# Tuning a minibinder against a VapC toxin

The surface this binder covers is a mostly helical patch, mixing hydrophobic and charged side chains, on a VapC family toxin from a type II toxin-antitoxin system of Imperialibacter. The binder is a 69-residue miniprotein that meets it mainly through helices 1 and 3.

Target sequence: MNGNDLFVDTNIVLYFLKGDPEVVEMIADKNLTISFVTELELLSFPGIDNESETAIRTLLENCRITSINKEIKDVTIAFRKNSRQKLPDSIIAASAFCHKLPLVTADRQFLAVDEVEVIFYEL

Starting binder: MKLSDSDIKLIKIIAKNGLEGIDDEEIYKEVMAEVEEVIDEEFEKAGGKGKFNFKLAKKVLKVVAKYRQ

Here is the predicted structure of the unmutated complex.
């Protein structure tokens, strides 16, 4: 396991932007990886203002952003067959799995994905 | 070779969001002045080559936390 690298989901990025001190403490000395799905969700939020978009783009420059590939597609398909996850969440879980990174999340659905090491953030 | 305007803006947005619910203008001013000092200190430590990183965000939010207790 790479102790300096974390995969984070969309909500963790949002909690960071809100200044959540526990989230900031968790990720402060880490290299963050996210899915392109998270990039899309953050930048396509309805009613996003210019200040928020600038902050998001600056933060994204400090993250590794994973793209889709054959391995991630195959794992996404397998994860969806075994659960009721929505497609974006399955891509996130599959990407964390394929990159061998722990996934930080506040969403309990990911605790059911045994293949992924989940670092659960309690709200 | 200082933090970019967008880096400073992100840090200030995070600090401002961390102060949500505090209506005292003098507290806000004190916090933001201390945040500016932290930014300046980290830039000097980096030899004028500073860029945003999550460790800097943590230091900024430690300043904010002092005022939320």
């Amino acid at each position: 396991m790479n102790g300096n690298d974390l995969f984070v989901d969309t909500n963790i990025v949002l909690y960071f932007l809100k200044g959540d001190p526990e989230v900031v403490e968790m990720i402060a000395d880490k290299n963050l990886t996210i899915s392109f799905v998270t990039e899309l969700e953050l930048l396509s939020f309805p009613g996003i203002d210019n200040e928020s978009e600038t902050a998001i783009r600056t933060l994204l420059e400090n993250c590794r952003i994973t793209s889709i590939n054959k391995e991630i597609k195959d794992v996404t398909i397998a994860f969806r067959k075994n659960s009721r996850q929505k497609l974006p969440d399955s891509i996130i879980a599959a990407s964390a799995f394929c990159h061998k990174l722990p996934l930080v999340t506040a969403d309990r659905q990911f605790l059911a994905v045994d293949e992924v090491e989940v670092i659960f953030y309690e709200l | 070779m200082k933090l970019s305007d967008s880096d400073i803006k992100l840090i200030k947005i995070i600090a401002k969001n961390g102060l949500e619910g505090i209506d005292d203008e003098e507290i806000y001013k004190e916090v933001m002045a201390e945040v500016e000092e932290v930014i300046d200190e980290e830039f000097e430590k980096a030899g004028g080559k500073g860029k945003f990183n999550f460790k800097l965000a943590k230091k900024v939010l430690k300043v904010v936390a002092k005022y939320r207790q």

All structures and binding changes here are computational predictions, and none has been confirmed by measurement.

At the start, binder I14, F52, F54 and A57 surround target F16. Binder L10 and I13 lie along the target helix running through E51, A55 and L59, while binder K58 and L61 face the stretch from target G19 to A28. Each variant is built on the incumbent, meaning the best design so far, and compared with it.

## Helix 3 and the loop before it

Combining S to E at position 6, F to E at 54 and K to I at 58 may make the binder less potent than the incumbent. The variant cannot be placed reliably on the target, so only the old contacts offer clues. Binder F54 sits against target F16, I27, A28, L32 and N62, a largely nonpolar setting that should suit a carboxylate poorly. Isoleucine also cannot replace the salt bridge from binder K58 to target E25. Either could explain the loss, and the starting design stays.

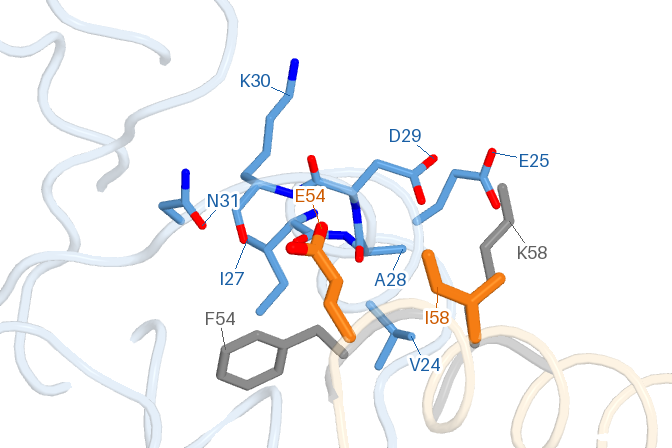
F to E at 54 and K to I at 58, laid onto the earlier pose near target V24, E25, I27 and A28, with old side chains gray, new ones orange and target residues blue. These views use one predicted model apiece and draw its polar contacts as dashes; the text counts only contacts that most of the models share.

With F to I at position 52, predicted binding is diminished. Binder F52, in the loop before helix 3, rests on target F16 and N62, and the mutant has no dependable pose. Isoleucine is still hydrophobic, but it is shorter and branched, so it probably cannot supply the same broad contact surface. The phenylalanine stays.

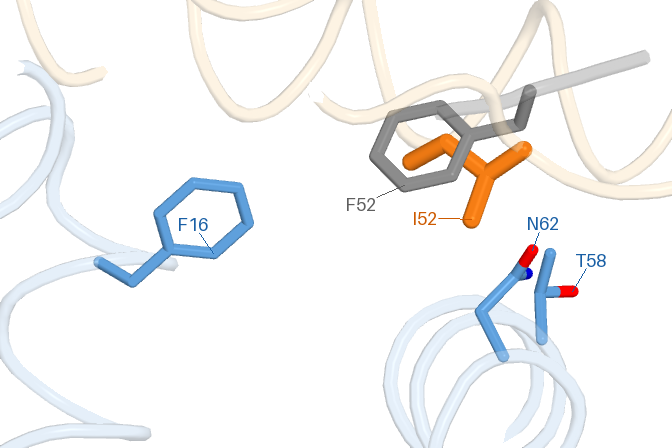
F to I at position 52, with target F16, T58 and N62.

K to R at position 58: modelled binding improves greatly over the incumbent. The lysine, on helix 3, forms a salt bridge with target E25 and touches V24 and A28. Arginine gives up V24 but bridges both E25 and D29, and binder F54 picks up target L59. A guanidinium group spreads its charge over several hydrogen bond donors, which plausibly lets it serve two neighboring carboxylates. This becomes the incumbent.

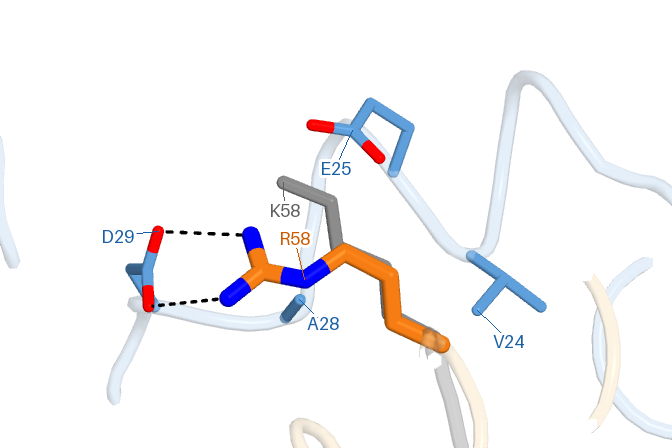
K to R at position 58, with target V24, E25, A28 and D29.

Should L to I at position 10, A to K at 57 and R to H at 58 be made together, recognition of the target is expected to deteriorate sharply. No trustworthy pose emerges. Histidine is shorter than arginine and mostly neutral, so it is unlikely to hold target E25 and D29. Lysine brings a charge to where binder A57 meets target F16, and isoleucine reshapes the contact with target A55, T58 and L59. The blame cannot be divided, and all three are dropped.

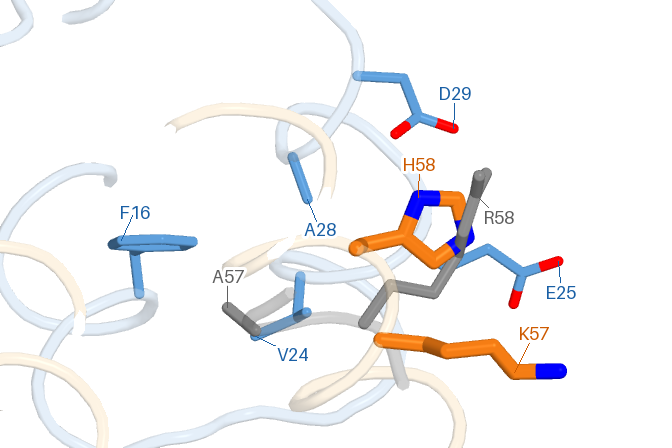
R to H at 58 and A to K at 57, with target F16, E25, A28 and D29.

Pairing K to A at position 55 with R to K at 58 may leave the binder far less potent. In the incumbent, binder K55 and R58 both form salt bridges with target D29. The variant's binding mode is uncertain, but alanine has no charge, and lysine at 58 reaches only E25 in the starting design. D29 is probably left without a partner. The incumbent stands.

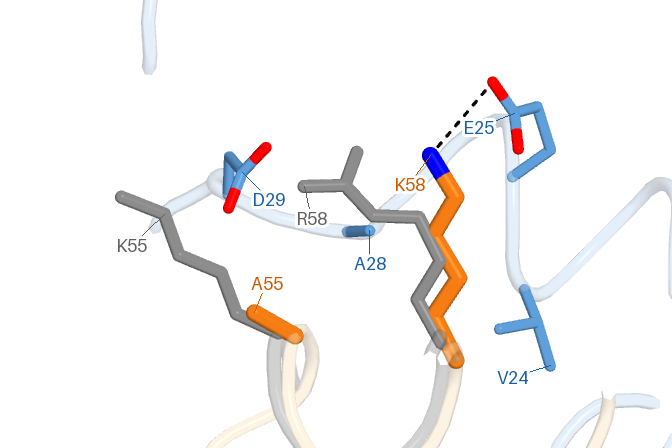
R to K at 58 and K to A at 55, with target V24, E25, A28 and D29.

For the mutant with F to M at position 52, computed binding is greatly diminished. Again the complex cannot be modelled with confidence. Methionine is long and flexible but has no flat face to lay against target F16. Together with the isoleucine result, this suggests that the position needs the ring's shape as well as its hydrophobicity, and binder F52 is kept.

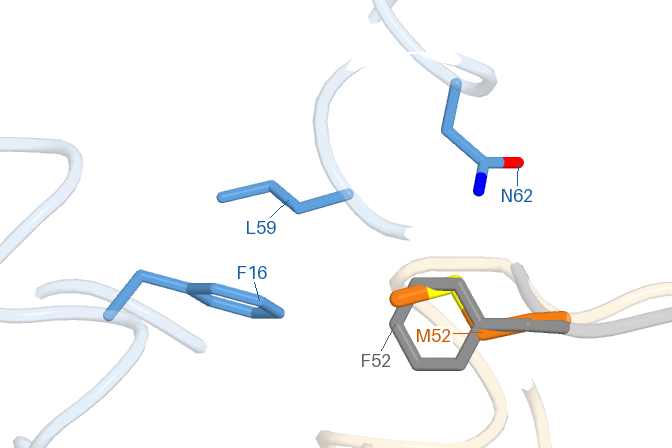
F to M at position 52, with target F16, L59 and N62.

A to M at position 57 with R to K at 58: predicted binding falls far below the incumbent's. Methionine touches target F16, just as alanine does, while lysine keeps the salt bridge to target E25 and loses D29. Elsewhere, binder I14 gains target L17 and binder F54 loses N62. Undoing the arginine could account for much of the drop, so this says little about methionine alone. Neither mutation is retained.

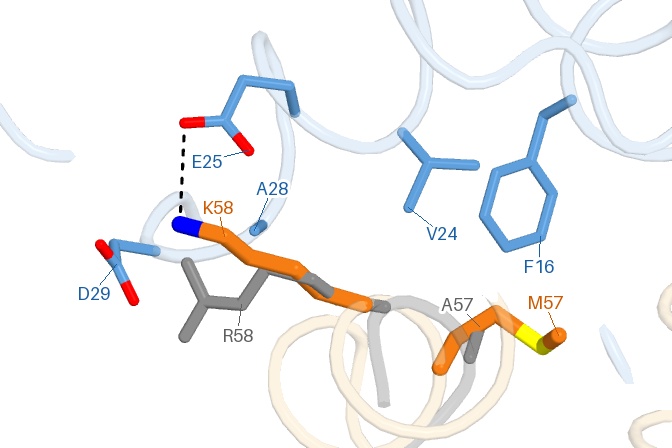
R to K at 58 and A to M at 57, with target F16, E25, A28 and D29.

## The edges of the site and the face of helix 1

Should S to K be made at position 6, recognition is expected to continue about unaltered. The serine, early in helix 1, only grazes target T54 and T58, whereas lysine reaches target E61 and forms a salt bridge. An ion pair at the edge of an interface competes with water and restrains a flexible side chain, which may cancel its benefit. The incumbent is unchanged.

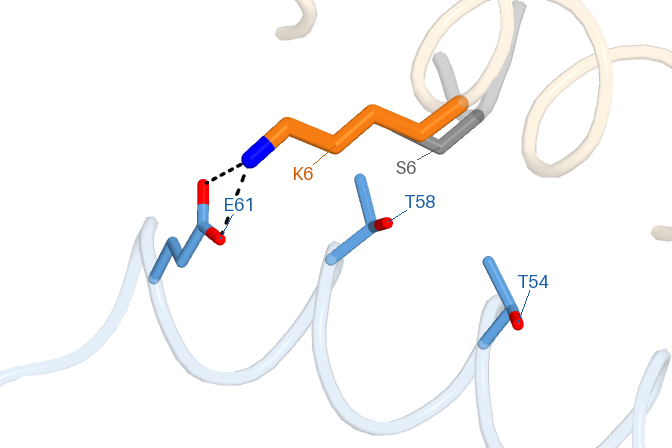
S to K at position 6, with target T54, T58 and E61.

Changing L to I at position 61 may render the binder much more potent. This helix 3 residue lies against target G19 and V24, and isoleucine keeps both while adding P21. The two side chains are isomers, so the likely cause is shape: branching nearer the backbone seems to fit this shallow surface better. The variant takes over as incumbent.

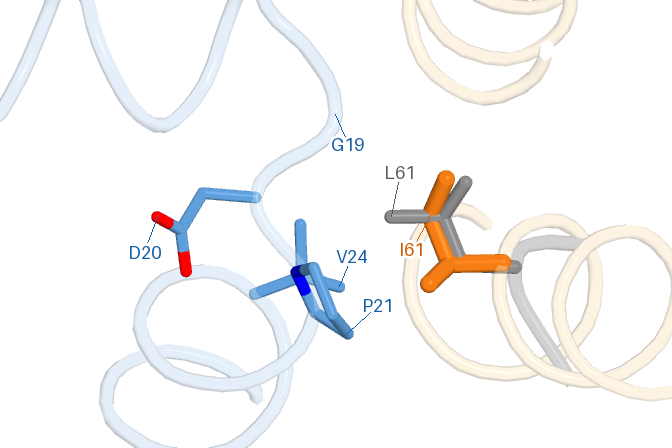
L to I at position 61, with target G19, D20, P21 and V24.

With S to K at position 6, I to F at 13 and E to L at 36, modelled binding is enhanced. Binder I13 touches only target E51, but phenylalanine spreads across L17, E51, S52 and A55. Binder K6 lies on target T58 and pairs with E61, and binder K16 gains a salt bridge to E51. Position 36, on helix 2, makes no lasting contact either way. Since K6 alone was neutral earlier, the ring is a tempting explanation, though it is not isolated. All three carry forward.

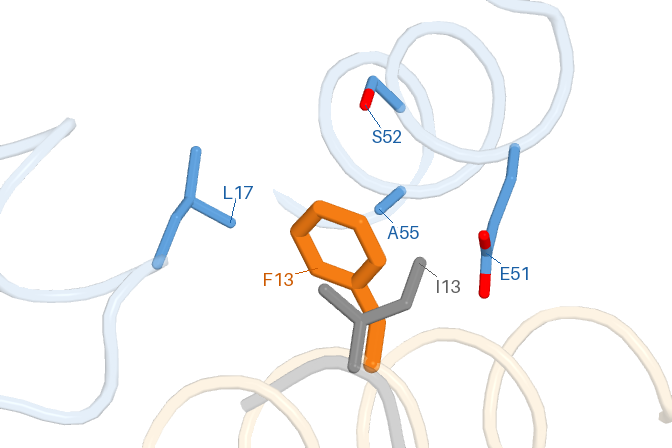
I to F at position 13, with target L17, E51, S52 and A55.

## Around target F16 and its neighbors

N to I at position 53, F to L at 54 and I to V at 61: predicted binding deteriorates steeply. Leucine holds target F16, A28 and L32 but no longer reaches I27 or L59. Binder F52 also loses target F16 and N62, and binder K55 loses its bridge to D29. Valine keeps the isoleucine's contacts, while the loop residue at 53 goes from no steady contact to brushing target N62. The damage appears to center on the aromatic cluster, and the set is discarded.

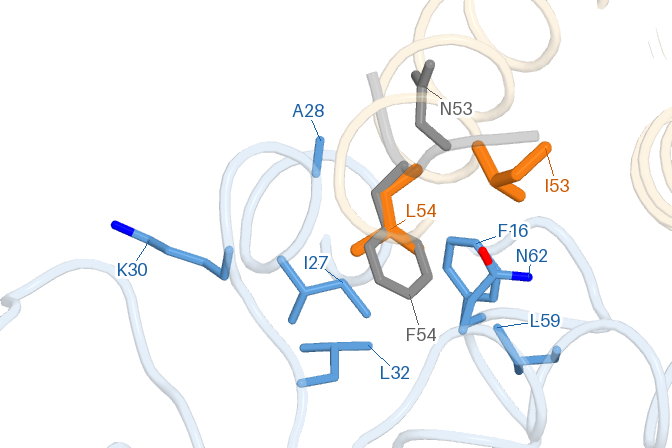
F to L at 54 and N to I at 53, with target F16, I27, A28, L32, L59 and N62.

Should L to F be made at position 10, recognition is expected to deteriorate badly. The ring keeps the leucine's contacts with target A55, T58 and L59 and adds F16 and L17. Binder I14 also gains L17, but binder F13 loses it and binder F52 loses target F16. The larger residue seems to crowd out neighbors that already fit well, so its extra contacts are no bargain. Leucine stays.

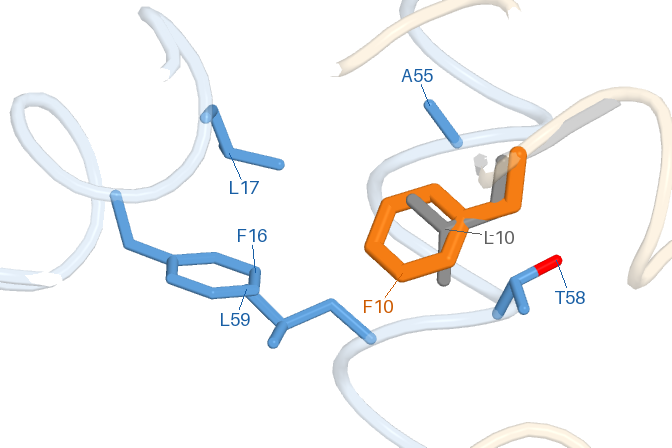
L to F at position 10, with target F16, L17, A55, T58 and L59.

G to A at position 21 plus F to L at 54 may make the binder far less potent. Loop position 21 has no steady target contact in either form, and leucine at 54 again misses target I27 and L59. Binder K55 trades its salt bridge with D29 for a backbone hydrogen bond to target A28. On helix 1, K6 loses target T58, and the contact with target L17 passes from F13 to I14. The smaller residue at 54 is the likelier cause, and neither change is kept.

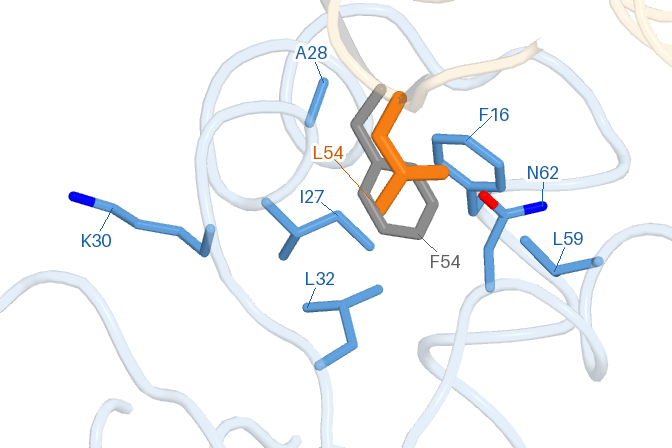
F to L at position 54, with target F16, I27, A28, L32 and L59.

In the mutant with D to E at position 7, K to E at 16 and G to L at 18, computed binding is strongly diminished. Binder K16's salt bridge with target E51 gives way to two negative charges close together, an obvious suspect. Leucine at 18 reaches target G19 and P21, where glycine only skims K18, and position 7 still just brushes target T58. Binder F52 also loses target F16, among other shifts. The incumbent survives.

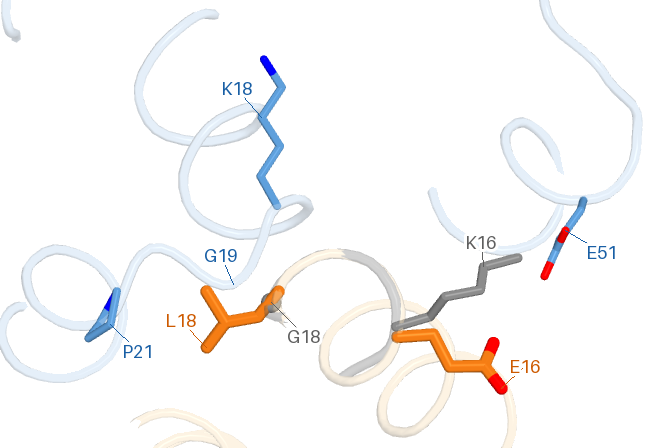
G to L at 18 and K to E at 16, with target K18, G19, P21 and E51.

F to L at position 54, alone: predicted binding drops far below the incumbent's. Target I27 and L59 are lost once more, along with the bridge from binder K55 to D29 and binder K6's contact with T58. This mutation is therefore enough for a large loss without its earlier companions. The full ring apparently spans a pocket that leucine cannot fill, and F54 remains.

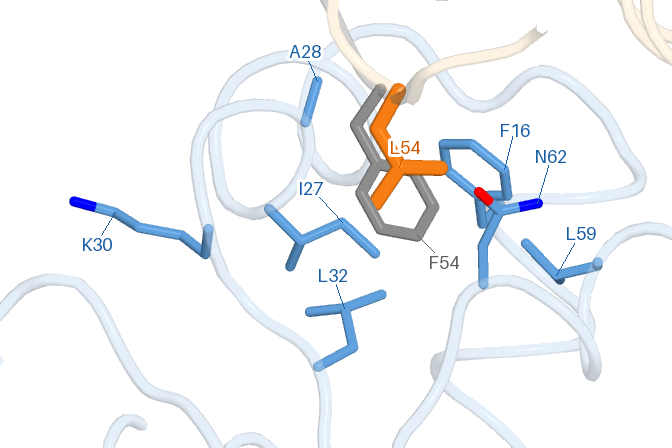
F to L at position 54, with target F16, I27, A28, L32 and L59.

## The N-terminus and the contact at target P21

Should L to M at position 3 and I to V at 61 be made, recognition is expected to improve. Position 3 has no steady target contact before or after, and valine meets target G19, P21 and V24 just as isoleucine does. The contacts do not explain the gain, and neither mutation can claim it alone. Both are kept.

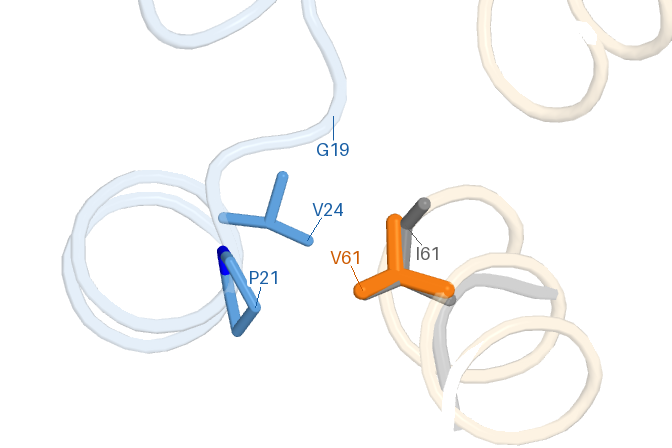
I to V at position 61, with target G19, P21 and V24.

## What this target wants

That last variant is the best overall, with a confidently modelled interface and far better predicted binding than the start. It carries M3, K6, F13, L36, R58 and V61.

Final binder: MKMSDKDIKLIKFIAKNGLEGIDDEEIYKEVMAEVLEVIDEEFEKAGGKGKFNFKLARKVVKVVAKYRQ

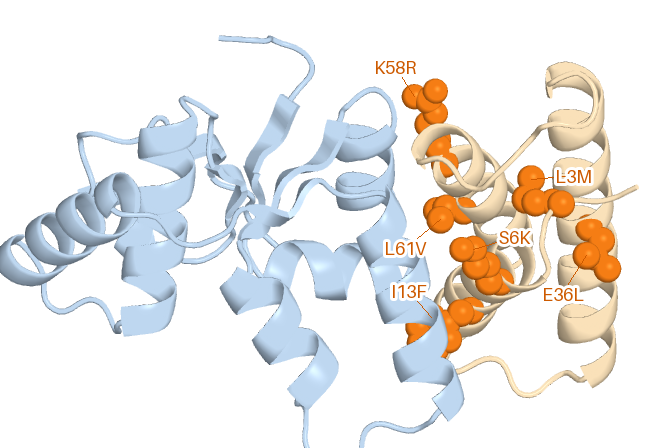
The final complex, with the target pale blue, the binder pale orange and the side chains that differ from the start as orange spheres.

The predictions favor a closely fitted hydrophobic core around target F16, with phenylalanine at binder positions 52 and 54 and leucine at 10. Binder I14 and A57 complete that core, and N17 hydrogen bonds to the backbone of target L17, though none of these three is tested alone. A compact, beta-branched residue at 61 suits target G19, P21 and V24, and phenylalanine at 13 is part of a favorable combination.

Around the core, the predictions favor positive charges facing the target's acids. The clearest case is binder R58 spanning target E25 and D29, with support from binder K55 at D29 and K16 at E51. Lysine at 6 appears optional.

They argue against replacing either core ring with an aliphatic side chain, enlarging position 10 to phenylalanine, or giving up the arginine. On the weaker evidence of combined mutations, they also disfavor acidic residues at binder positions 16 and 54.